Biochemist: The target is an FHA domain-containing protein from Microbacteriaceae: MRLPPAPVSYAIRIGSGDDIPLDVPVLLGRRPTVRGLDSGVAPRLLPVPSPTQEVSGTHLRIEQSGDAAVVTDLRSTNGTVVLRPGAQAVQLRPGESAVVLAGTVVEIGDGNIIEIIAAPIGDRREEGPE

The starting nanobody, numbered sequentially along its chain, is: QVQLVESGGGLVQAGGSLRLSCAASRRTDDLRTVAWFRQAPGKEREFVAKIFWIGGSTTYGDSVKGRFTISRDKGKNTVYLQMDSLKPEDTAVYYCAARGLSYIGPSYDDYDYWGQGTQVTVSS

In silico complex, binder last:
Amino acid sequence: MRLPPAPVSYAIRIGSGDDIPLDVPVLLGRRPTVRGLDSGVAPRLLPVPSPTQEVSGTHLRIEQSGDAAVVTDLRSTNGTVVLRPGAQAVQLRPGESAVVLAGTVVEIGDGNIIEIIAAPIGDRREEGPE
Amino acid sequence: QVQLVESGGGLVQAGGSLRLSCAASRRTDDLRTVAWFRQAPGKEREFVAKIFWIGGSTTYGDSVKGRFTISRDKGKNTVYLQMDSLKPEDTAVYYCAARGLSYIGPSYDDYDYWGQGTQVTVSS
């Protein structure tokens, strides 16, 4: 029995900030809370600036599921825009999840831009597509 | 390509009201926000108000808050600016502008489409 392949590591960057790993789910919003979430892992709560309240209190979840990065709009008022590299931008429907790629940009209001980043995990090699 | 056409400008006495309209030439379901800007002679362009097309959330510039109301009618592909309690300082050319979904670059506040403008003149 062979060892499982090394996982792909995803992180996010909010604006010009530091990379934030997706080792646990991330909730972003003006005042994010864990209300009603059924998760075995406590998420990281990341408030973002929303001086004109374009961002919902708990706006979206970003998480790693296996080798995939997943963005979920949490029924935001003004929506979540996803722009994958080389693709046309889409606005997620309320509650919609989308699998995204490294280099994907997510916009949620008040100038908040989130970039999806893939990076190697320490000594481990990044797994290519199977 | 979206064309934006403003209408409803004109001359009005101070304290009066005026309603501007901004009609989009085609379907707007790929728009993110629509906004009004204004520019008086010799001054920089000033943000007036914006509305998110889908969610309807609104934002106002400090100089017009409480006096102006932005709204939209999705069925008519039209955005409105209701201007009440007008002052001579509101005299300007008013521009409608729209941002599409794909415009997420470092200039988040930049707008993709602009109308030609409509003159509003408020006399004392």
């Amino acid at each position: 029995m062979r060892l499982p392949p090394a996982p792909v590591s995803y992180a996010i960057r909010i604006g010009s900030g530091d990379d934030i790993p997706l080792d646990v789910p991330v909730l972003l919003g003006r005042r994010p809370t864990v209300r009603g979430l059924d998760s075995g892992v406590a998420p990281r709560l990341l408030p973002v600036p929303s001086p004109t309240q374009e961002v919902s209190g708990t706006h979206l979840r970003i998480e790693q599921s296996g080798d995939a990065a997943v963005v979920t709009d949490l029924r935001s008022t003004n929506g979540t825009v996803v722009l994958r590299p080389g693709a046309q931008a889409v606005q997620l429907r309320p509650g919609e999840s989308a699998v995204v790629l490294a280099g994907t940009v997510v916009e949620i209001g008040d100038g908040n831009i989130i970039e999806i980043i893939a990076a190697p995990i320490g000594d481990r090699r990044e797994e290519g597509p199977e | 390509q979206v064309q934006l056409v403003e209408s409803g400008g004109g001359l009005v006495q101070a304290g009066g009201s005026l309603r501007l309209s901004c009609a989009a030439s085609r379907r707007t379901d790929d728009l993110r926000t629509v906004a009004w800007f204004r520019q008086a002679p010799g001054k920089e362009r000033e943000f007036v108000a914006k509305i998110f097309w889908i969610g309807g959330s609104t934002t106002y510039g400090d100089s017009v808050k409480g006096r102006f109301t932005i709204s939209r009618d999705k069925g008519k592909n039209t955005v409105y600016l209701q201007m009440d309690s007008l002052k001579p300082e509101d005299t300007a050319v008013y521009y409608c502008a729209a941002r599409g979904l794909s415009y997420i670059g470092p200039s988040y506040d930049d707008y993709d489409y602009w109308g030609q403008g409509t003159q509003v003149t408020v006399s004392s």

Structural biologist: All structures and binding effects here are computed predictions, not experimental measurements.

Biochemist: What does R32K/Y108L do?

Structural biologist: Binder Arg32 forms a salt bridge with target Glu107, hydrogen-bonds to Gln91 and the Asn78 backbone, and rests against Val81. Binder Tyr108 hydrogen-bonds to target Glu107 and touches Asp110 and Gly111. The predicted effect is strongly negative, and no reliable pose emerges. Both edits may disrupt bonding around Glu107, but their effects can't be separated.

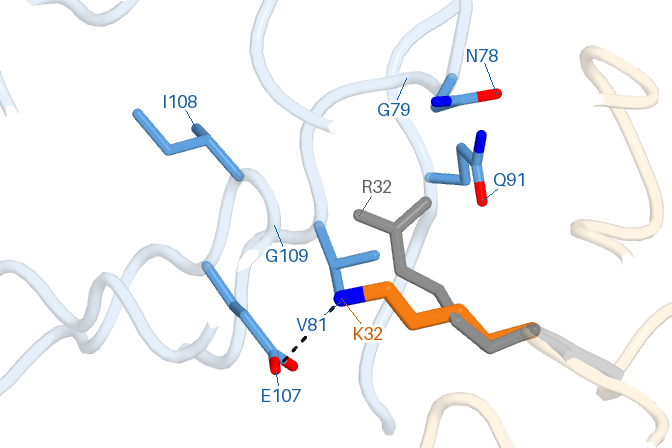
R32K near target Asn78, Gln91 and Glu107, with the old side chain gray, the new orange and target residues blue. Each close-up shows one of several predicted models, with close polar atoms joined by dashes; the text follows the consensus of the predictions, so the two can differ.

Biochemist: And L101W?

Structural biologist: Leu101, in the binder's CDR3 loop, lies against target Val81. This variant is a far poorer predicted binder and can't be placed with confidence. Tryptophan is probably too bulky for that spot.

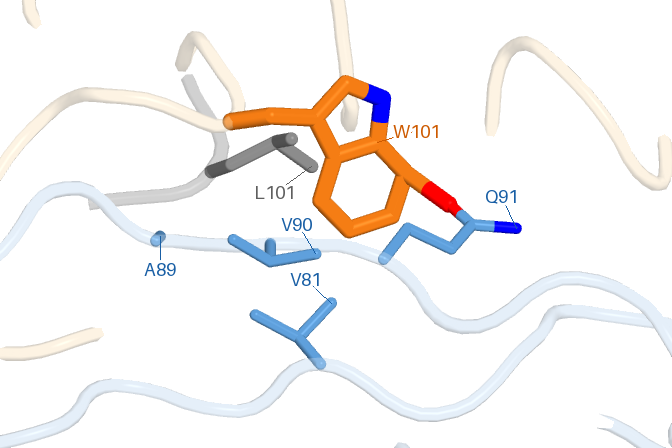
L101W beside target Val81, Ala89, Val90 and Gln91.

Biochemist: What about R32G/I54L/G55E/S57I?

Structural biologist: Besides Arg32, this changes three CDR2 residues: Ile54 grazes target Gln91, Gly55 grazes target Thr77 and Asn78, and Ser57 hydrogen-bonds to that asparagine. The set is predicted to be very harmful. There is no dependable pose to inspect, though losing the arginine and serine bonds is a plausible cause.

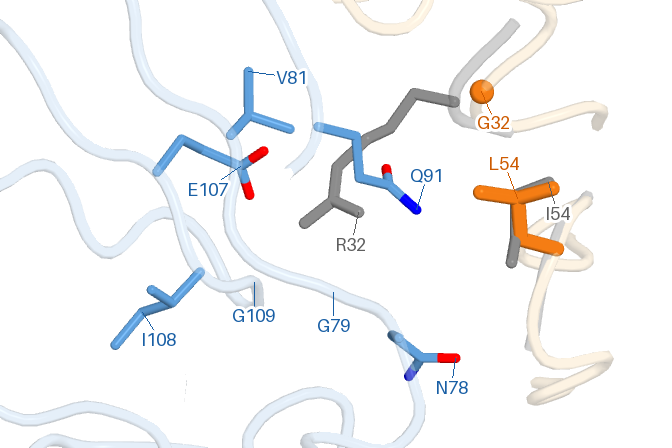
R32G and I54L, overlaid on the parent's pose, near target Asn78, Gln91 and Glu107.

Biochemist: How does I54N fare?

Structural biologist: It replaces the isoleucine that just brushes target Gln91, and the predicted effect is positive. Binder Asn54 hydrogen-bonds to that glutamine, although binder Tyr108 loses its bond to target Glu107. An amide likely suits the polar partner better than a hydrocarbon does. This becomes the parent.

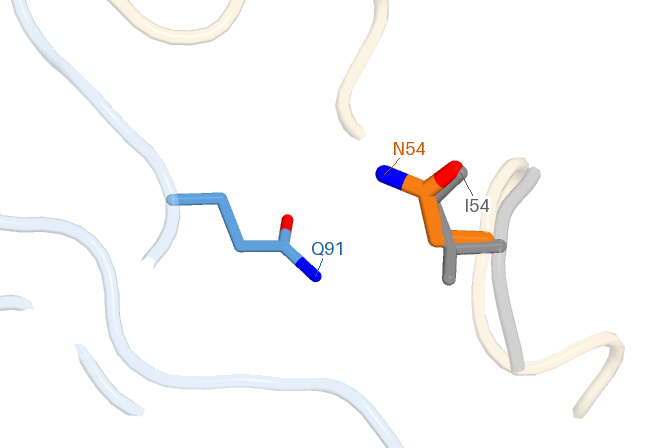
I54N beside target Gln91.

Biochemist: What happens with T33A/F52M/G55S/G100S?

Structural biologist: Binder Phe52 sits against target Glu54 and Asn78, Gly55 skims target Thr77 and Asn78, and binder Thr33 and Gly100 make no steady contact. The result is a better predicted binder, so all four edits stay. Met52 keeps the ring's partners, while Ser55 meets target Thr77 and hydrogen-bonds to Asn78. Binder Lys50 and Arg32 gain hydrogen bonds to target Thr52 and the Gly79 backbone respectively, though Leu101 leaves target Val90. The added polar bonds may explain the gain, but no single edit can take credit.

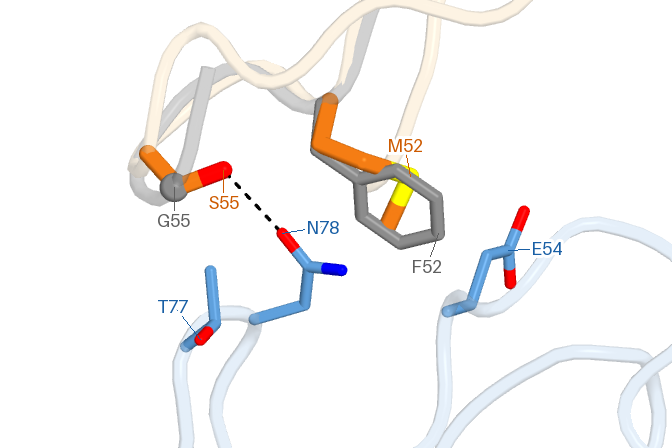
F52M and G55S with target Glu54, Thr77 and Asn78.

Biochemist: And M52Y/N54I/Y103R/D110G?

Structural biologist: Binder Met52 touches target Glu54 and Asn78, Asn54 bonds to target Gln91, and binder Tyr103 and Asp110 have no stable partners. The predicted effect is sharply negative. Tyr52 adds a hydrogen bond to target Glu54, but Ile54 merely touches Gln91. Binder Lys50 loses its bond to target Thr52, and binder Arg99 switches its salt bridge from target Glu54 to Glu107. These polar disruptions may outweigh the new bond.

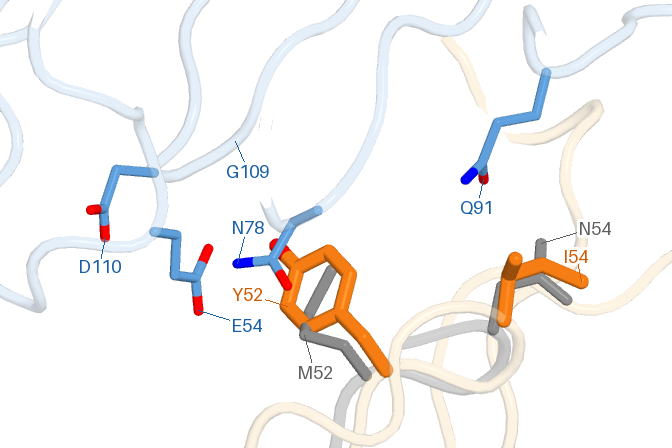
M52Y and N54I near target Glu54, Asn78 and Gln91.

Biochemist: What of M52Y/Y108L?

Structural biologist: In the parent, Met52 covers target Glu54 and Asn78, and Tyr108 covers target Asp110 and Gly111. This is a much poorer predicted binder, with an uncertain placement. Tyrosine might crowd position 52, or leucine might cover too little at 108.

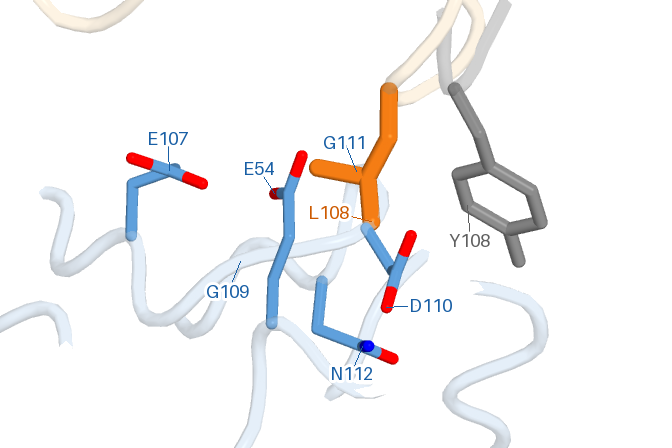
Y108L, overlaid on the parent's pose, near target Glu107, Asp110 and Gly111.

Biochemist: How about S57L?

Structural biologist: Binder Ser57 hydrogen-bonds to target Asn78, and the edit is predicted to be very harmful. Leucine still touches Asn78, but its side chain can't hydrogen-bond, and binder Tyr108 slips off target Gly111. That suggests this position needs a small polar group.

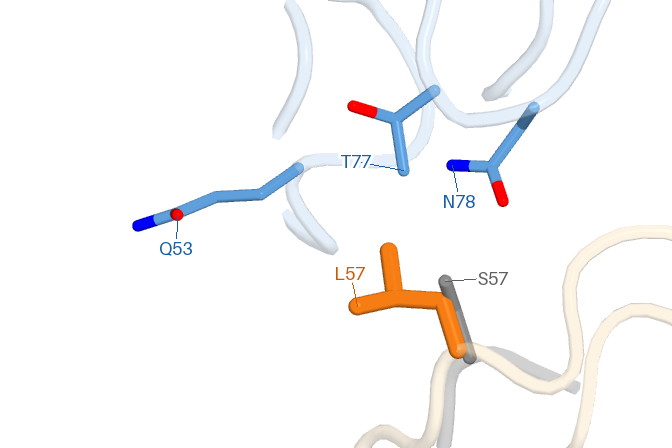
S57L beside target Gln53, Thr77 and Asn78.

Biochemist: What does R32I/S57A/L101D/Y108D give?

Structural biologist: Binder Arg32 and Ser57 both bond to target Asn78, with the arginine also bridging to Glu107. Leu101 meets target Val81, and Tyr108 meets target Asp110 and Gly111. The predicted effect is heavily negative, leaving no trustworthy pose. Beyond the lost bonding groups, aspartates probably sit badly beside a hydrophobic valine and another aspartate.

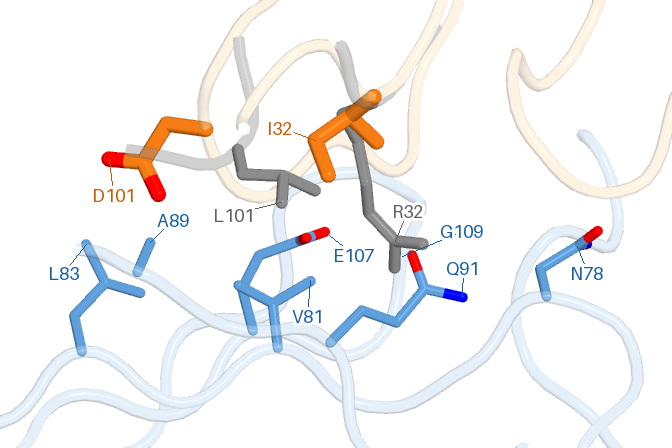
R32I and L101D, overlaid on the parent's pose, near target Asn78, Val81 and Glu107.

Biochemist: And G105S/D109L?

Structural biologist: Neither binder residue contacts the target steadily. The pair is predicted to be helpful and carries forward. Ser105 only brushes target Gly111 and Ile113, and Leu109 finds no lasting partner. However, binder Leu101 gains target Ala89 and Val90, and binder Pro106 gains target Ile113. Meanwhile Arg32 loses its bond to target Gln91, and Tyr108 leaves target Gly111. The benefit may be indirect, with CDR3 settling against a hydrophobic surface.

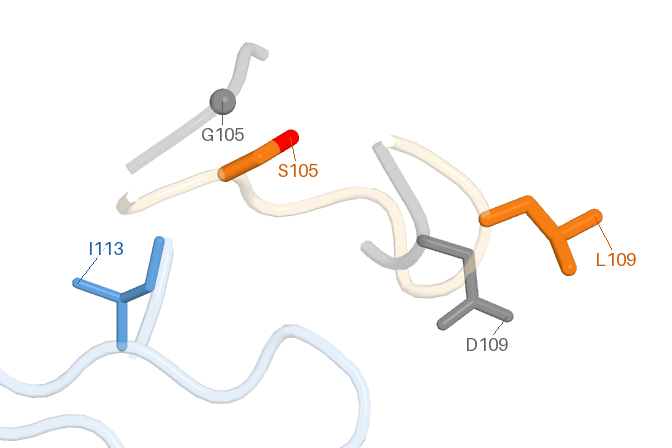
G105S and D109L with target Ile113.

Biochemist: What about L101W/I104T?

Structural biologist: Binder Leu101 now contacts target Val81, Ala89, Val90 and Gln91, while binder Ile104 lies on target Val105, Glu107 and Ile113. The variant is a far poorer predicted binder, without a convincing pose. Tryptophan again looks oversized, and threonine would offer less hydrophobic surface.

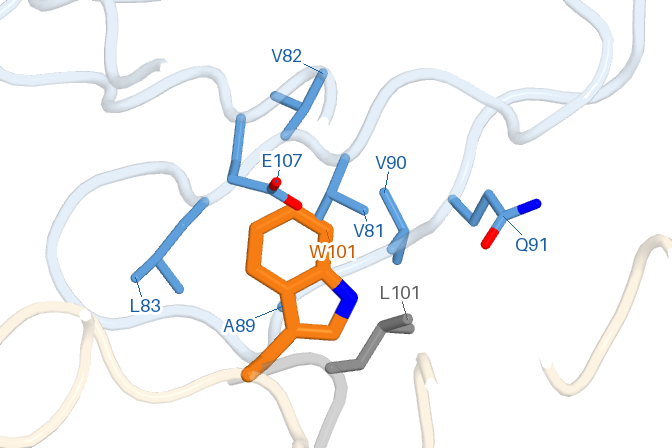
L101W, overlaid on the parent's pose, near target Val81, Ala89, Val90 and Gln91.

Biochemist: How does Y108W/D112N do?

Structural biologist: Binder Tyr108 now touches target Pro51, Thr52 and Asp110, while binder Asp112 has no steady contact. The predicted effect is positive, making this the parent. Trp108 rests on target Thr52 and Asp110, and binder Asn112 stays unengaged. Binder Lys50 adds packing against target Thr52, and Arg32 regains its bond to target Gln91 while losing the one to Gly79. A broader ring may fit better, or removing a negative charge may suit this acidic site.

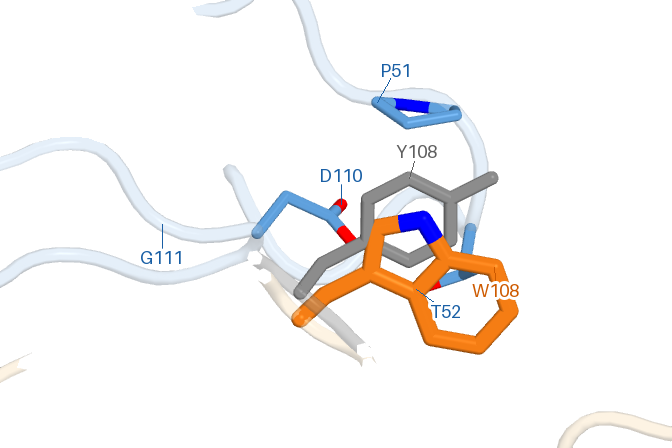
Y108W beside target Pro51, Thr52, Asp110 and Gly111.

Biochemist: And N54K/T59D/S107V/W108G?

Structural biologist: Binder Asn54 bonds to target Gln91, Thr59 touches target Thr52, Ser107 skims target Gly111, and Trp108 covers target Thr52 and Asp110. Together the edits are predicted to be highly harmful. Lys54 and Asp59 keep their neighbours, but the hydrogen bond at 54 disappears, Val107 has no steady contact, and Gly108 hardly reaches the target. Losing the ring and the bond probably matters most.

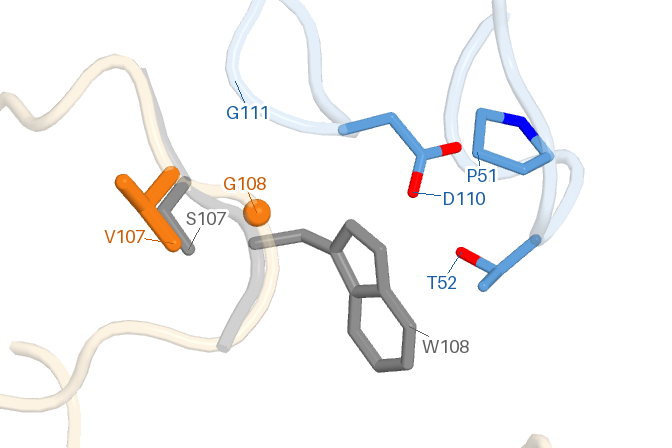
W108G and S107V near target Thr52, Asp110 and Gly111.

Biochemist: What happens with M52F/N54I?

Structural biologist: This restores two starting residues, replacing the methionine against target Glu54 and Asn78 and the asparagine bonded to Gln91. It gives a poorer predicted binder. Phe52 keeps the same partners, but Ile54 touches target Gln91 without bonding. Binder Lys50 also loses target Thr52 and a salt bridge to Asp110. This fits a preference for asparagine at 54, and flexible methionine may accommodate Lys50 better than a ring does.

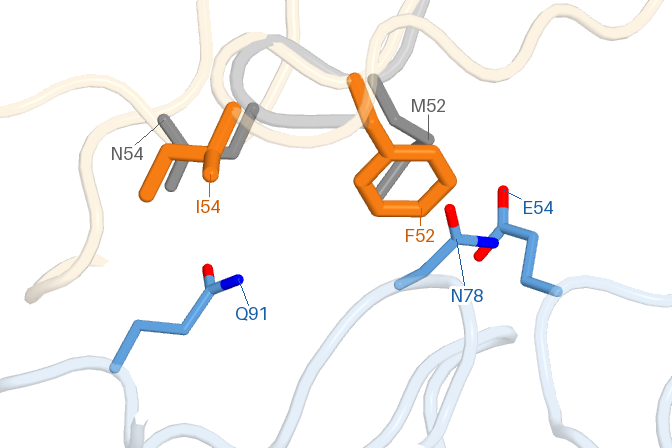
M52F and N54I with target Glu54, Asn78 and Gln91.

Biochemist: What about R32N/K50R?

Structural biologist: Binder Arg32 engages target Asn78, Val81, Gln91 and Glu107. Binder Lys50 hydrogen-bonds to target Thr52 and forms salt bridges with Glu54 and Asp110. The predicted effect is strongly negative, with no clear pose. Asparagine lacks arginine's reach and charge, and arginine may not fit the lysine's place, so either could be responsible.

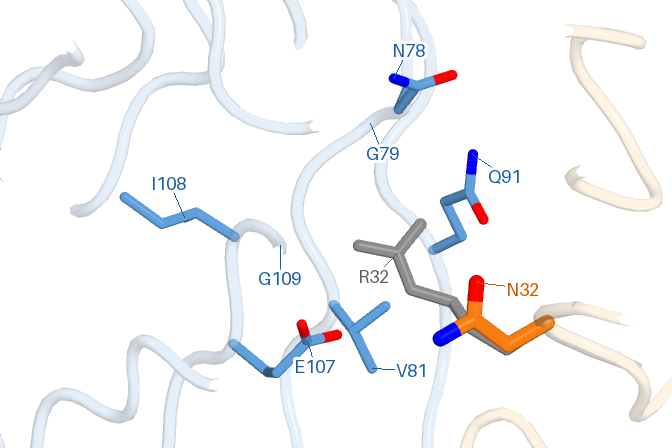
R32N, overlaid on the parent's pose, near target Asn78, Val81, Gln91 and Glu107.

Biochemist: Which design is best overall?

Structural biologist: The one carrying T33A/F52M/I54N/G55S/G100S/G105S/Y108W/D109L/D112N. It is a far better predicted binder than the start, with a confidently modelled interface. Its sequence is: QVQLVESGGGLVQAGGSLRLSCAASRRTDDLRAVAWFRQAPGKEREFVAKIMWNSGSTTYGDSVKGRFTISRDKGKNTVYLQMDSLKPEDTAVYYCAARSLSYISPSWLDYNYWGQGTQVTVSS

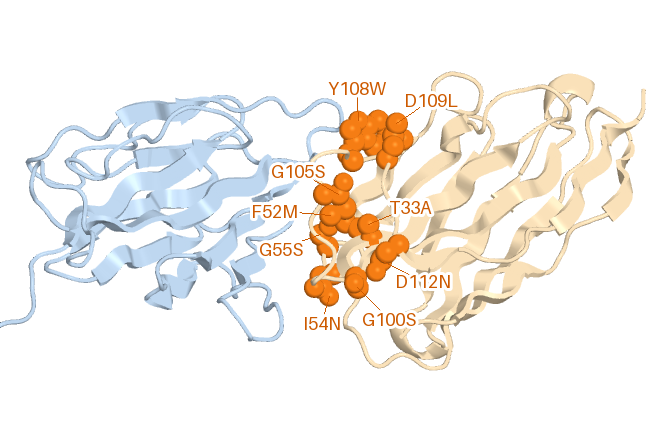
The whole final complex, target pale blue and binder pale orange, with side chains that differ from the start as orange spheres.

Biochemist: So what does this target want from a binder?

Structural biologist: The predictions favor positive charges facing its acidic residues: binder Arg32 at target Glu107, and binder Lys50 at target Glu54 and Asp110. They favor compact hydrogen-bonding side chains in CDR2, with Asn54 for target Gln91, and Ser55 and Ser57 for target Asn78, alongside a flexible Met52. In CDR3, Leu101, Ile104 and Pro106 supply modestly sized hydrophobic groups for the surface around target Val81, Val105 and Ile113, while an aromatic residue at 108 covers target Thr52 and Asp110.

The clearest things to avoid, each seen as a lone edit, are tryptophan at binder position 101 and leucine at 57. Replacing Arg32, putting tyrosine at 52 or removing the ring at 108 also looks unfavorable, though that evidence comes only from combined edits.